Student: What surface does this minibinder cover on its target, the bacterial tRNA(Adenine34) deaminase?

The target sequence: MKDAKDLEFMAAALEQARAGQETPGGAQVGCVLVENGAVVCSSFNEGDLQCDPTAHAEMVGIRRLCKERKSTSLKGITVYCTLQPCGMCTMACLWAGVSRIVYGAARNDVNSVYFESRHFDTADFIHQAFRDDLDVKGGVLSKECTSFYLKPEDTAPNDPAHDVTSSPSLS

The starting binder: SDDLEEIRDLIDEARELLKELRKKGPDKFSEEDLKRIEALRKRIDEGIEKLEKIDDEDTEEEKIVLRAMLATIRNDLAKILAQ

In silico complex, binder last:
């Protein structure tokens, strides 16, 4: 039952990644926020759209939902993201009190341009923050998710926050 | 099944329309674009209904994914129309 729902919601996140890829100024990382078995927020990376290097798919979703609810708490929310969250987005989830994180493509499955050169393990971060109650699951629709991040033309730009196809800000 | 292949084709068609509309931007949608969107939303609703009626245990995982893709596309089209 949880596995079937994880497939459903990651498929929704995949469509958000596609929307980001196809939207001028968007980027191919998709996210959905789920509460009580329903998507309550959908987002993709808007770094170039917002001129904001922190506007990752998860951050856009967290900020939008918190603003709608006039609350800093997302307790009960599961975050689905097509790419493993970076340290910034992981910490944002921790500050928001997100109950679960599910991701598709792991760092080891994508071009290094989509992650910073310094290693940062999501599960280790959460453990070091003493939030072992935060459930983390990766690899959901991994093949489909990684297809966005294994492009042969991807290169590290001089300012990756402004390059939608190879931006390390997605990591 | 033939029904699943039909749904995959519908998704491909819907993605092509979304791709076109996203490049164009909402300020430039024609009346024909709006008619195409509404026709496609109806076909998506019918596709979701058809998926729910498929009774084949071997395709359950694919049905879940295809339904989620259709539902997400439907919502994206509705958002575009609201602009």
């Amino acid at each position: 039952m949880k596995d079937a729902k994880d497939l459903e919601f990651m498929a929704a996140a995949l469509e958000q990644a596609r929307a980001g890829q196809e939207t001028p100024g968007g980027a191919q990382v998709g996210c959905v926020l789920v509460e009580n078995g329903a998507v309550v927020c959908s987002s993709f990376n808007e770094g170039d759209l917002q001129c904001d290097p922190t506007a990752h798919a998860e951050m856009v979703g967290i900020r939008r939902l918190c603003k709608e609810r006039k609350s800093t708490s997302l307790k009960g929310i599961t975050v689905y993201c097509t790419l493993q969250p970076c340290g910034m987005c992981t910490m944002a989830c921790l500050w928001a009190g997100v109950s679960r994180i599910v991701y598709g493509a792991a760092r080891n499955d994508v071009n290094s341009v989509y992650f910073e050169s310094r290693h940062f393990d999501t599960a280790d971060f959460i453990h070091q923050a003493f939030r072992d109650d935060l459930d983390v699951k990766g690899g959901v629709l991994s093949k489909e998710c990684t297809s966005f991040y294994l492009k042969p033309e991807d290169t590290a730009p001089n300012d990756p926050a402004h390059d939608v196809t190879s931006s390390p800000s997605l990591s | 099944s033939d029904d699943l292949e039909e749904i995959r084709d519908l998704i491909d068609e819907a993605r092509e329309l979304l791709k076109e509309l996203r490049k164009k931007g909402p300020d430039k949608f024609s009346e024909e674009d709006l008619k195409r969107i509404e026709a496609l939303r109806k076909r998506i609703d019918e596709g979701i209904e058809k998926l729910e009626k498929i009774d084949d245990e071997d395709t359950e995982e694919e049905k879940i994914v295809l339904r989620a893709m259709l539902a997400t596309i439907r919502n994206d089209l509705a958002k575009i129309l609201a602009q």

Tutor: Mainly a helix near the target's N-terminus, where alanines and Leu7 lie among the acidic Glu8, Glu15 and Glu22. The binder meets it with its first and third helices. All structures and binding effects here are computed, and none has been checked by experiment.

Student: With that design as the baseline, what comes of changing the binder's lysine 19 to tyrosine, arginine 22 to methionine and lysine 79 to glutamine?

Tutor: It ranks far worse. In the baseline, first-helix Lys19 and Arg22 rest against target Glu22, with Arg22 forming a salt bridge, while third-helix Lys79 just brushes target Ser42. The variant has no reliable bound structure. Losing positive charge beside a glutamate may hurt, but the mutations can't be judged separately.

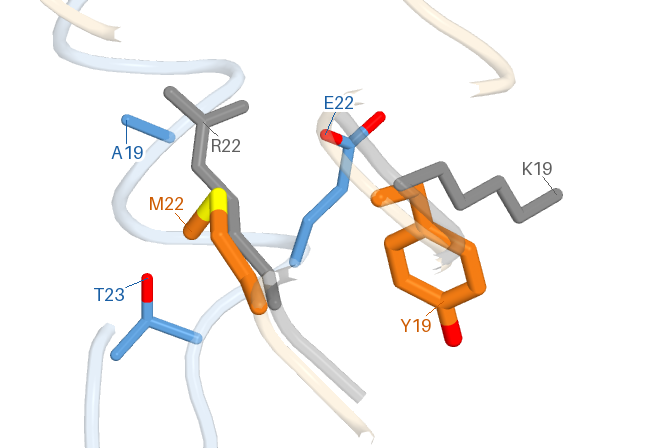
Arginine 22 to methionine and lysine 19 to tyrosine on the earlier pose, with old side chains gray, new ones orange, and target Ala19, Glu22 and Thr23 blue. Each close-up shows one of several predicted models, with close polar atoms joined by dashes; a bond that most other predictions lack is treated as absent in the text.

Student: What about arginine 22 to alanine, isoleucine 64 to histidine and alanine 68 to lysine?

Tutor: Predicted affinity is much lower. Alanine can't keep Arg22's salt bridge. On the third helix, Ile64 lies against target Ala4, Leu7 and Glu8, and Ala68 against Glu8, so a polar ring or a long lysine may fit poorly. The variant's placement is too uncertain to tell.

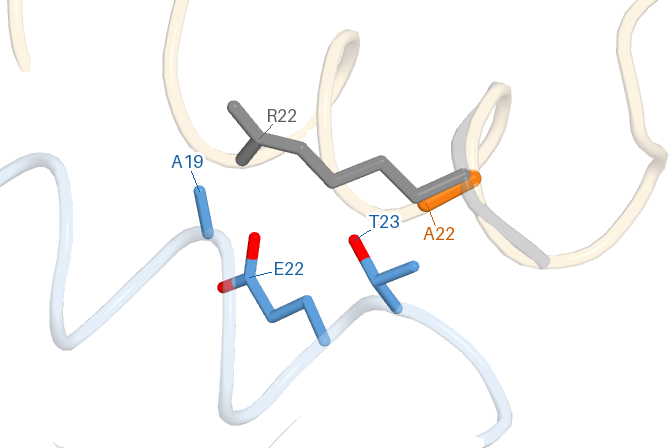
Arginine 22 to alanine on the earlier pose, with target Ala19, Glu22 and Thr23.

Student: And arginine 22 to lysine alone?

Tutor: That also ranks far worse, with no dependable pose. Arg22 touches target Ala19 as well as pairing with Glu22. Since lysine keeps the charge, arginine's reach or its broad guanidinium group probably matters in this baseline.

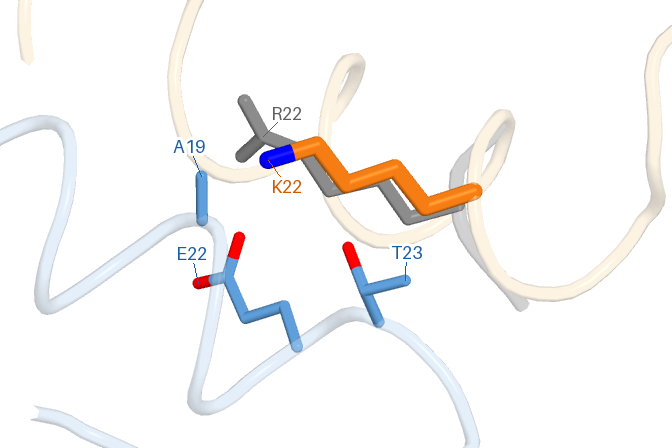
Arginine 22 to lysine on the earlier pose, beside target Ala19, Glu22 and Thr23.

Student: How do arginine 15 to lysine, glutamate 61 to alanine and valine 65 to alanine fare?

Tutor: The ranking falls sharply. First-helix Arg15 forms a salt bridge with target Glu15 and leans on target Arg18 despite their like charges. Third-helix Glu61 and Val65 touch target Leu7 and Leu141, respectively. Alanines would presumably cover those leucines less well, though the new contacts can't be read reliably.

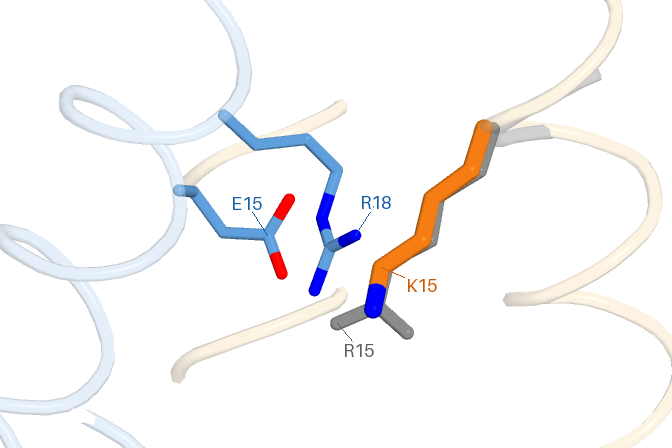
Arginine 15 to lysine on the earlier pose, with target Glu15 and Arg18.

Student: What if arginine 15 to lysine is the only mutation?

Tutor: Predicted affinity is again far lower, so this change suffices to unsettle the modeled complex. Arginine can offer a carboxylate paired hydrogen bonds, a geometry lysine may fail to reproduce at target Glu15.

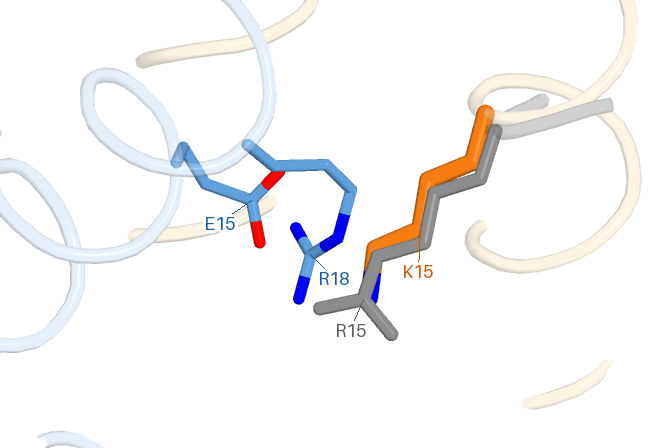
Arginine 15 to lysine, facing target Glu15 and Arg18.

Student: The next step combines arginine 15 to histidine, leucine 18 to isoleucine and alanine 68 to methionine.

Tutor: It ranks worse, and its docking is uncertain. Histidine is shorter than arginine and mostly neutral, so it probably pairs less well with target Glu15. Binder Leu18 only grazes target Glu22, and methionine adds bulk where Ala68 meets target Glu8. Any of them could contribute.

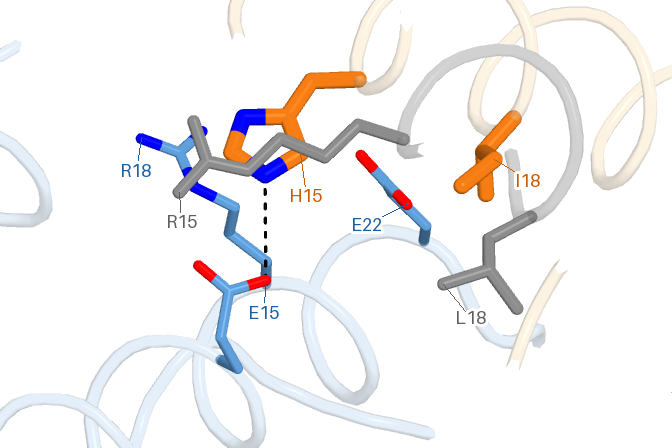
Arginine 15 to histidine and leucine 18 to isoleucine, with target Glu15, Arg18 and Glu22.

Student: And arginine 15 to asparagine?

Tutor: Predicted affinity is lower, again without a trustworthy pose. A short, neutral amide can't form the salt bridge to target Glu15. Yet the loss is smaller than with lysine, so charge alone doesn't explain this position.

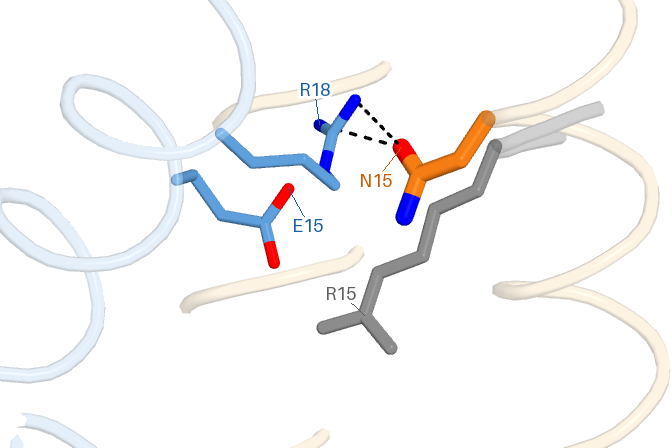
Arginine 15 to asparagine, near target Glu15 and Arg18.

Student: What happens with alanine 71 to lysine and aspartate 76 to asparagine, both on the third helix?

Tutor: This ranks better, and both mutations enter the baseline. Position 71 has no lasting target contact before or after. Asp76 skims target Gln16, and Asn76 skims both Glu15 and Gln16. Nearby, binder Thr72 gains contact with target Ala12, and binder Ile73 with Glu15. Both mutations make the binder less negative, which plausibly suits this acidic surface, but neither can be credited alone.

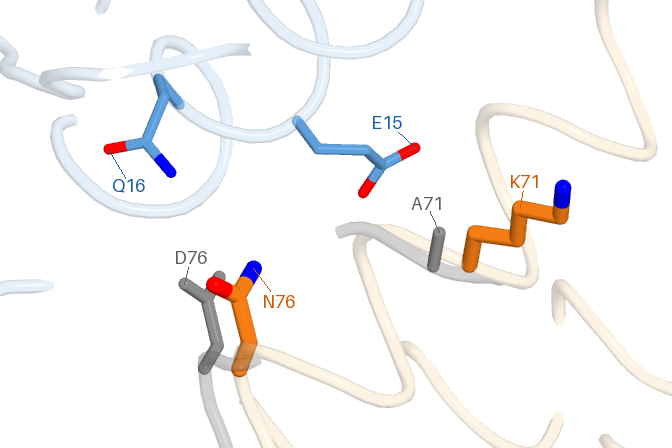
Aspartate 76 to asparagine and alanine 71 to lysine, with target Glu15 and Gln16.

Student: From there, what do arginine 15 to glutamine and isoleucine 64 to leucine do?

Tutor: They rank far worse, leaving no credible bound arrangement. Glutamine gives up the charge facing target Glu15, while leucine shifts the branching of a side chain that sits on target Ala4 and Glu8. The earlier single mutations make Arg15's loss a likely cause, without clearing leucine.

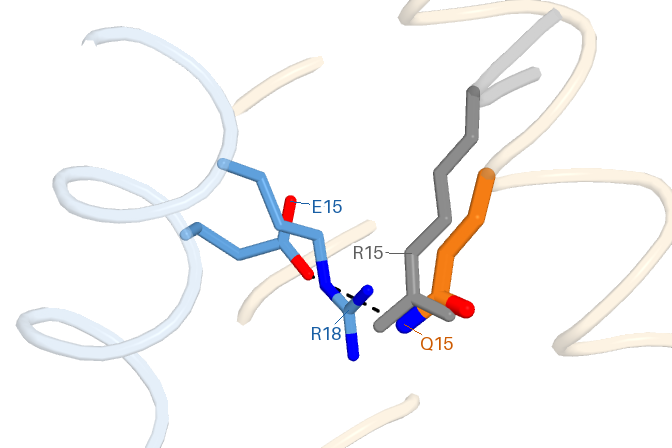
Arginine 15 to glutamine, with target Glu15 and Arg18.

Student: How about isoleucine 73 to threonine?

Tutor: Predicted affinity drops steeply. Third-helix Ile73 lies against target Glu15, whereas the threonine variant can't be placed with confidence. A glutamate has a nonpolar stem beneath its charge, and a smaller, polar residue may support it poorly.

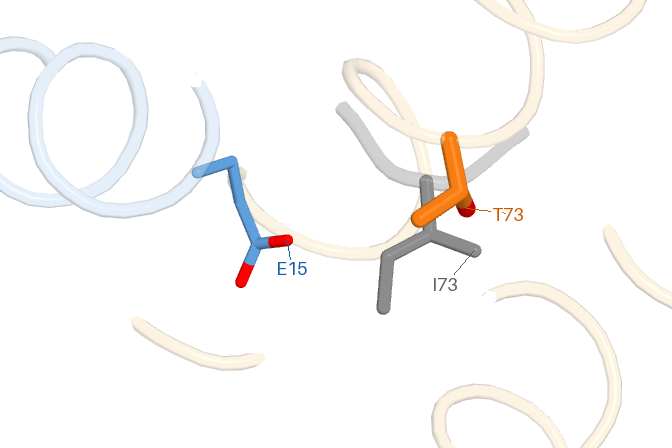
Isoleucine 73 to threonine, beside target Glu15.

Student: And arginine 15 to glutamate, arginine 22 to glutamine and glutamate 61 to glutamine?

Tutor: That combination ranks far worse. It removes the arginines paired with target Glu15 and Glu22, and likely adds repulsion at Glu15. Without a reliable structure, Gln61's effect at target Leu7 is unknown.

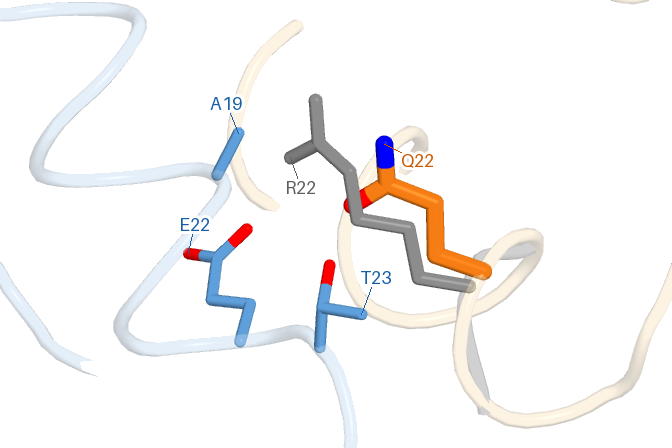
Arginine 22 to glutamine on the earlier pose, with target Ala19, Glu22 and Thr23.

Student: What does lysine 79 to glutamine do by itself?

Tutor: The ranking is about the same, so the baseline keeps lysine. Lys79 only brushes target Ser42, and Gln79 has no steady partner, so little seems to be at stake.

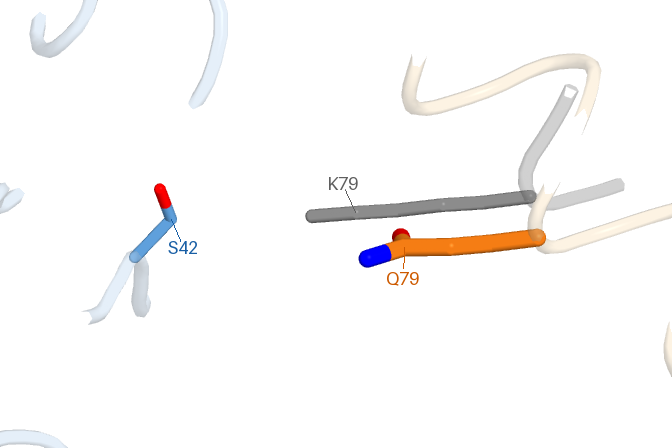
Lysine 79 to glutamine, near target Ser42.

Student: What about arginine 15 to glutamate with lysine 19 to tyrosine?

Tutor: Predicted affinity is far lower, and the pose is unresolved. An acid replaces target Glu15's salt-bridge partner, and a neutral ring replaces the lysine against target Glu22. Both plausibly weaken the charge match.

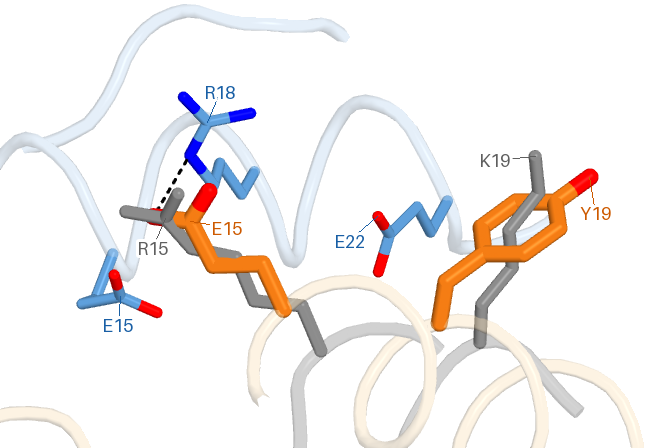
Arginine 15 to glutamate and lysine 19 to tyrosine, with target Glu15, Arg18 and Glu22.

Student: And isoleucine 73 to leucine?

Tutor: It ranks about level, and isoleucine stays. Leucine keeps the contact with target Glu15. Set beside threonine, this suggests that nonpolar bulk matters more here than exact branching.

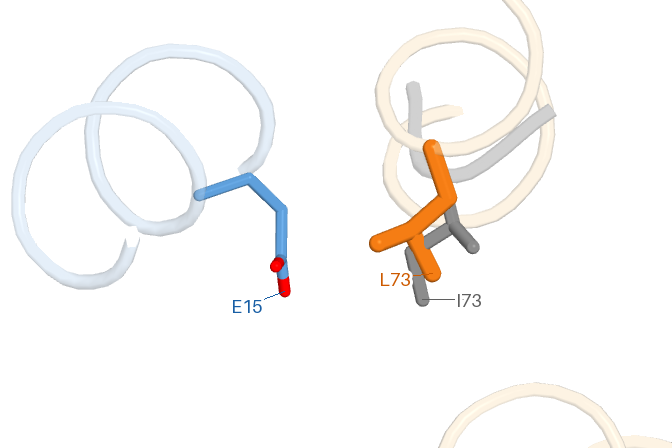
Isoleucine 73 to leucine, beside target Glu15.

Student: What comes of alanine 68 to glycine?

Tutor: It ranks far better and becomes the baseline. Ala68 presses on target Glu8, whereas Gly68 lightly touches target Glu8, Ala11 and Ala12. Binder Arg67 and Lys71 now form salt bridges with Glu8, and Lys79 hydrogen-bonds to target Ser42. Glycine usually costs helix stability, but removing the methyl group may let the helices settle closer, bringing those partners within reach.

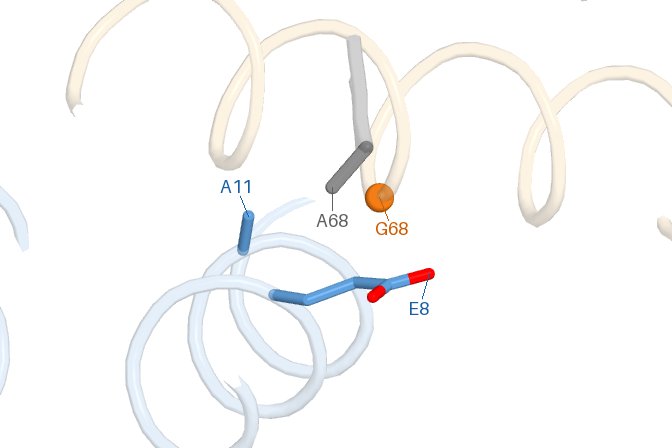
Alanine 68 to glycine, with target Glu8 and Ala11.

Student: How does lysine 79 to glutamine fare on this baseline?

Tutor: Predicted affinity is essentially unchanged, and the mutation isn't kept. Gln79 loses the hydrogen bond to target Ser42, but also removes a positive charge close to target Arg64. The effects may cancel.

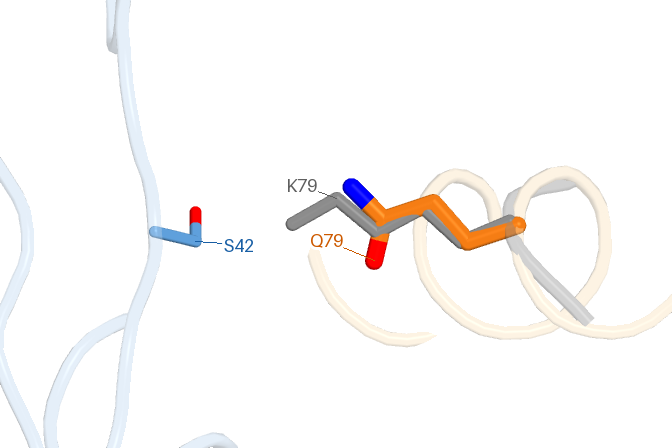
Lysine 79 to glutamine, with target Ser42.

Student: And methionine 69 to isoleucine, threonine 72 to valine and lysine 79 to glutamine together?

Tutor: This step ranks better, and all three are kept. Ile69 rests on target Glu15 as methionine does. Val72 keeps threonine's contacts with target Ala12, Glu15 and Gln16 and adds Val32, so a methyl may suit that spot better than a hydroxyl. Gln79 now hydrogen-bonds to target Ser42, including its backbone, and lies against Arg64.

Elsewhere, binder Val65 reaches target Leu7, Asn75 meets target Val39, and Lys71 hydrogen-bonds to target Gly37's backbone. Binder Lys19 and Arg22 lose their packing against the target. Glutamine alone makes little difference, so the gain probably needs at least one of the other mutations.

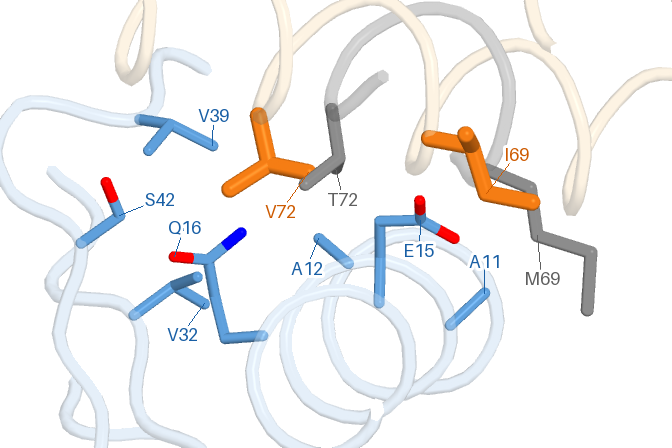
Threonine 72 to valine and methionine 69 to isoleucine, with target residues including Ala12, Glu15, Gln16 and Val32.

Student: Which design is best overall?

Tutor: That one, which ranks far better than the start and has a confidently predicted interface: SDDLEEIRDLIDEARELLKELRKKGPDKFSEEDLKRIEALRKRIDEGIEKLEKIDDEDTEEEKIVLRGILKVIRNNLAQILAQ

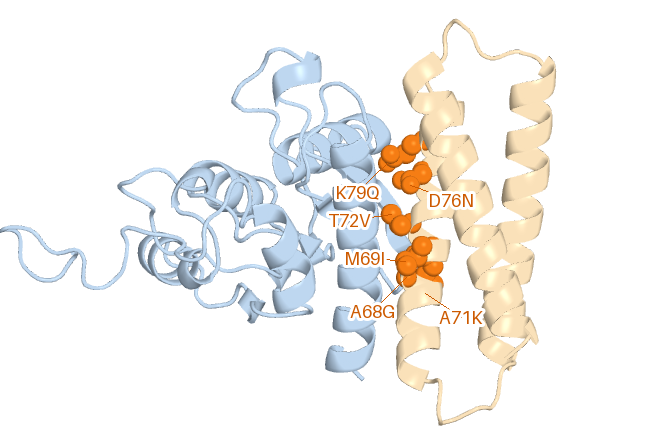
The final complex, with the target pale blue, the binder pale orange and side chains that differ from the start as orange spheres.

Student: So what does this target want from a binder?

Tutor: The predictions favor positive partners for its glutamates: binder Arg15 for Glu15, and Arg67 and Lys71 for Glu8. They favor glycine at binder position 68, flanked by nonpolar Ile64, Val65, Ile69 and Val72 along the target helix, with isoleucine or leucine at 73. Farther along, the binder's neutral amides Asn75, Asn76 and Gln79 hydrogen-bond to target Ser42, though their individual value is unproven.

They argue against replacing Arg15, even with lysine, and against threonine at 73. Bulk at 68 looks unwelcome, but appears only alongside other mutations. Keeping Arg22 is the cautious choice, since lysine there ranks far worse in the starting design, although Arg22 is no longer part of the final modeled interface.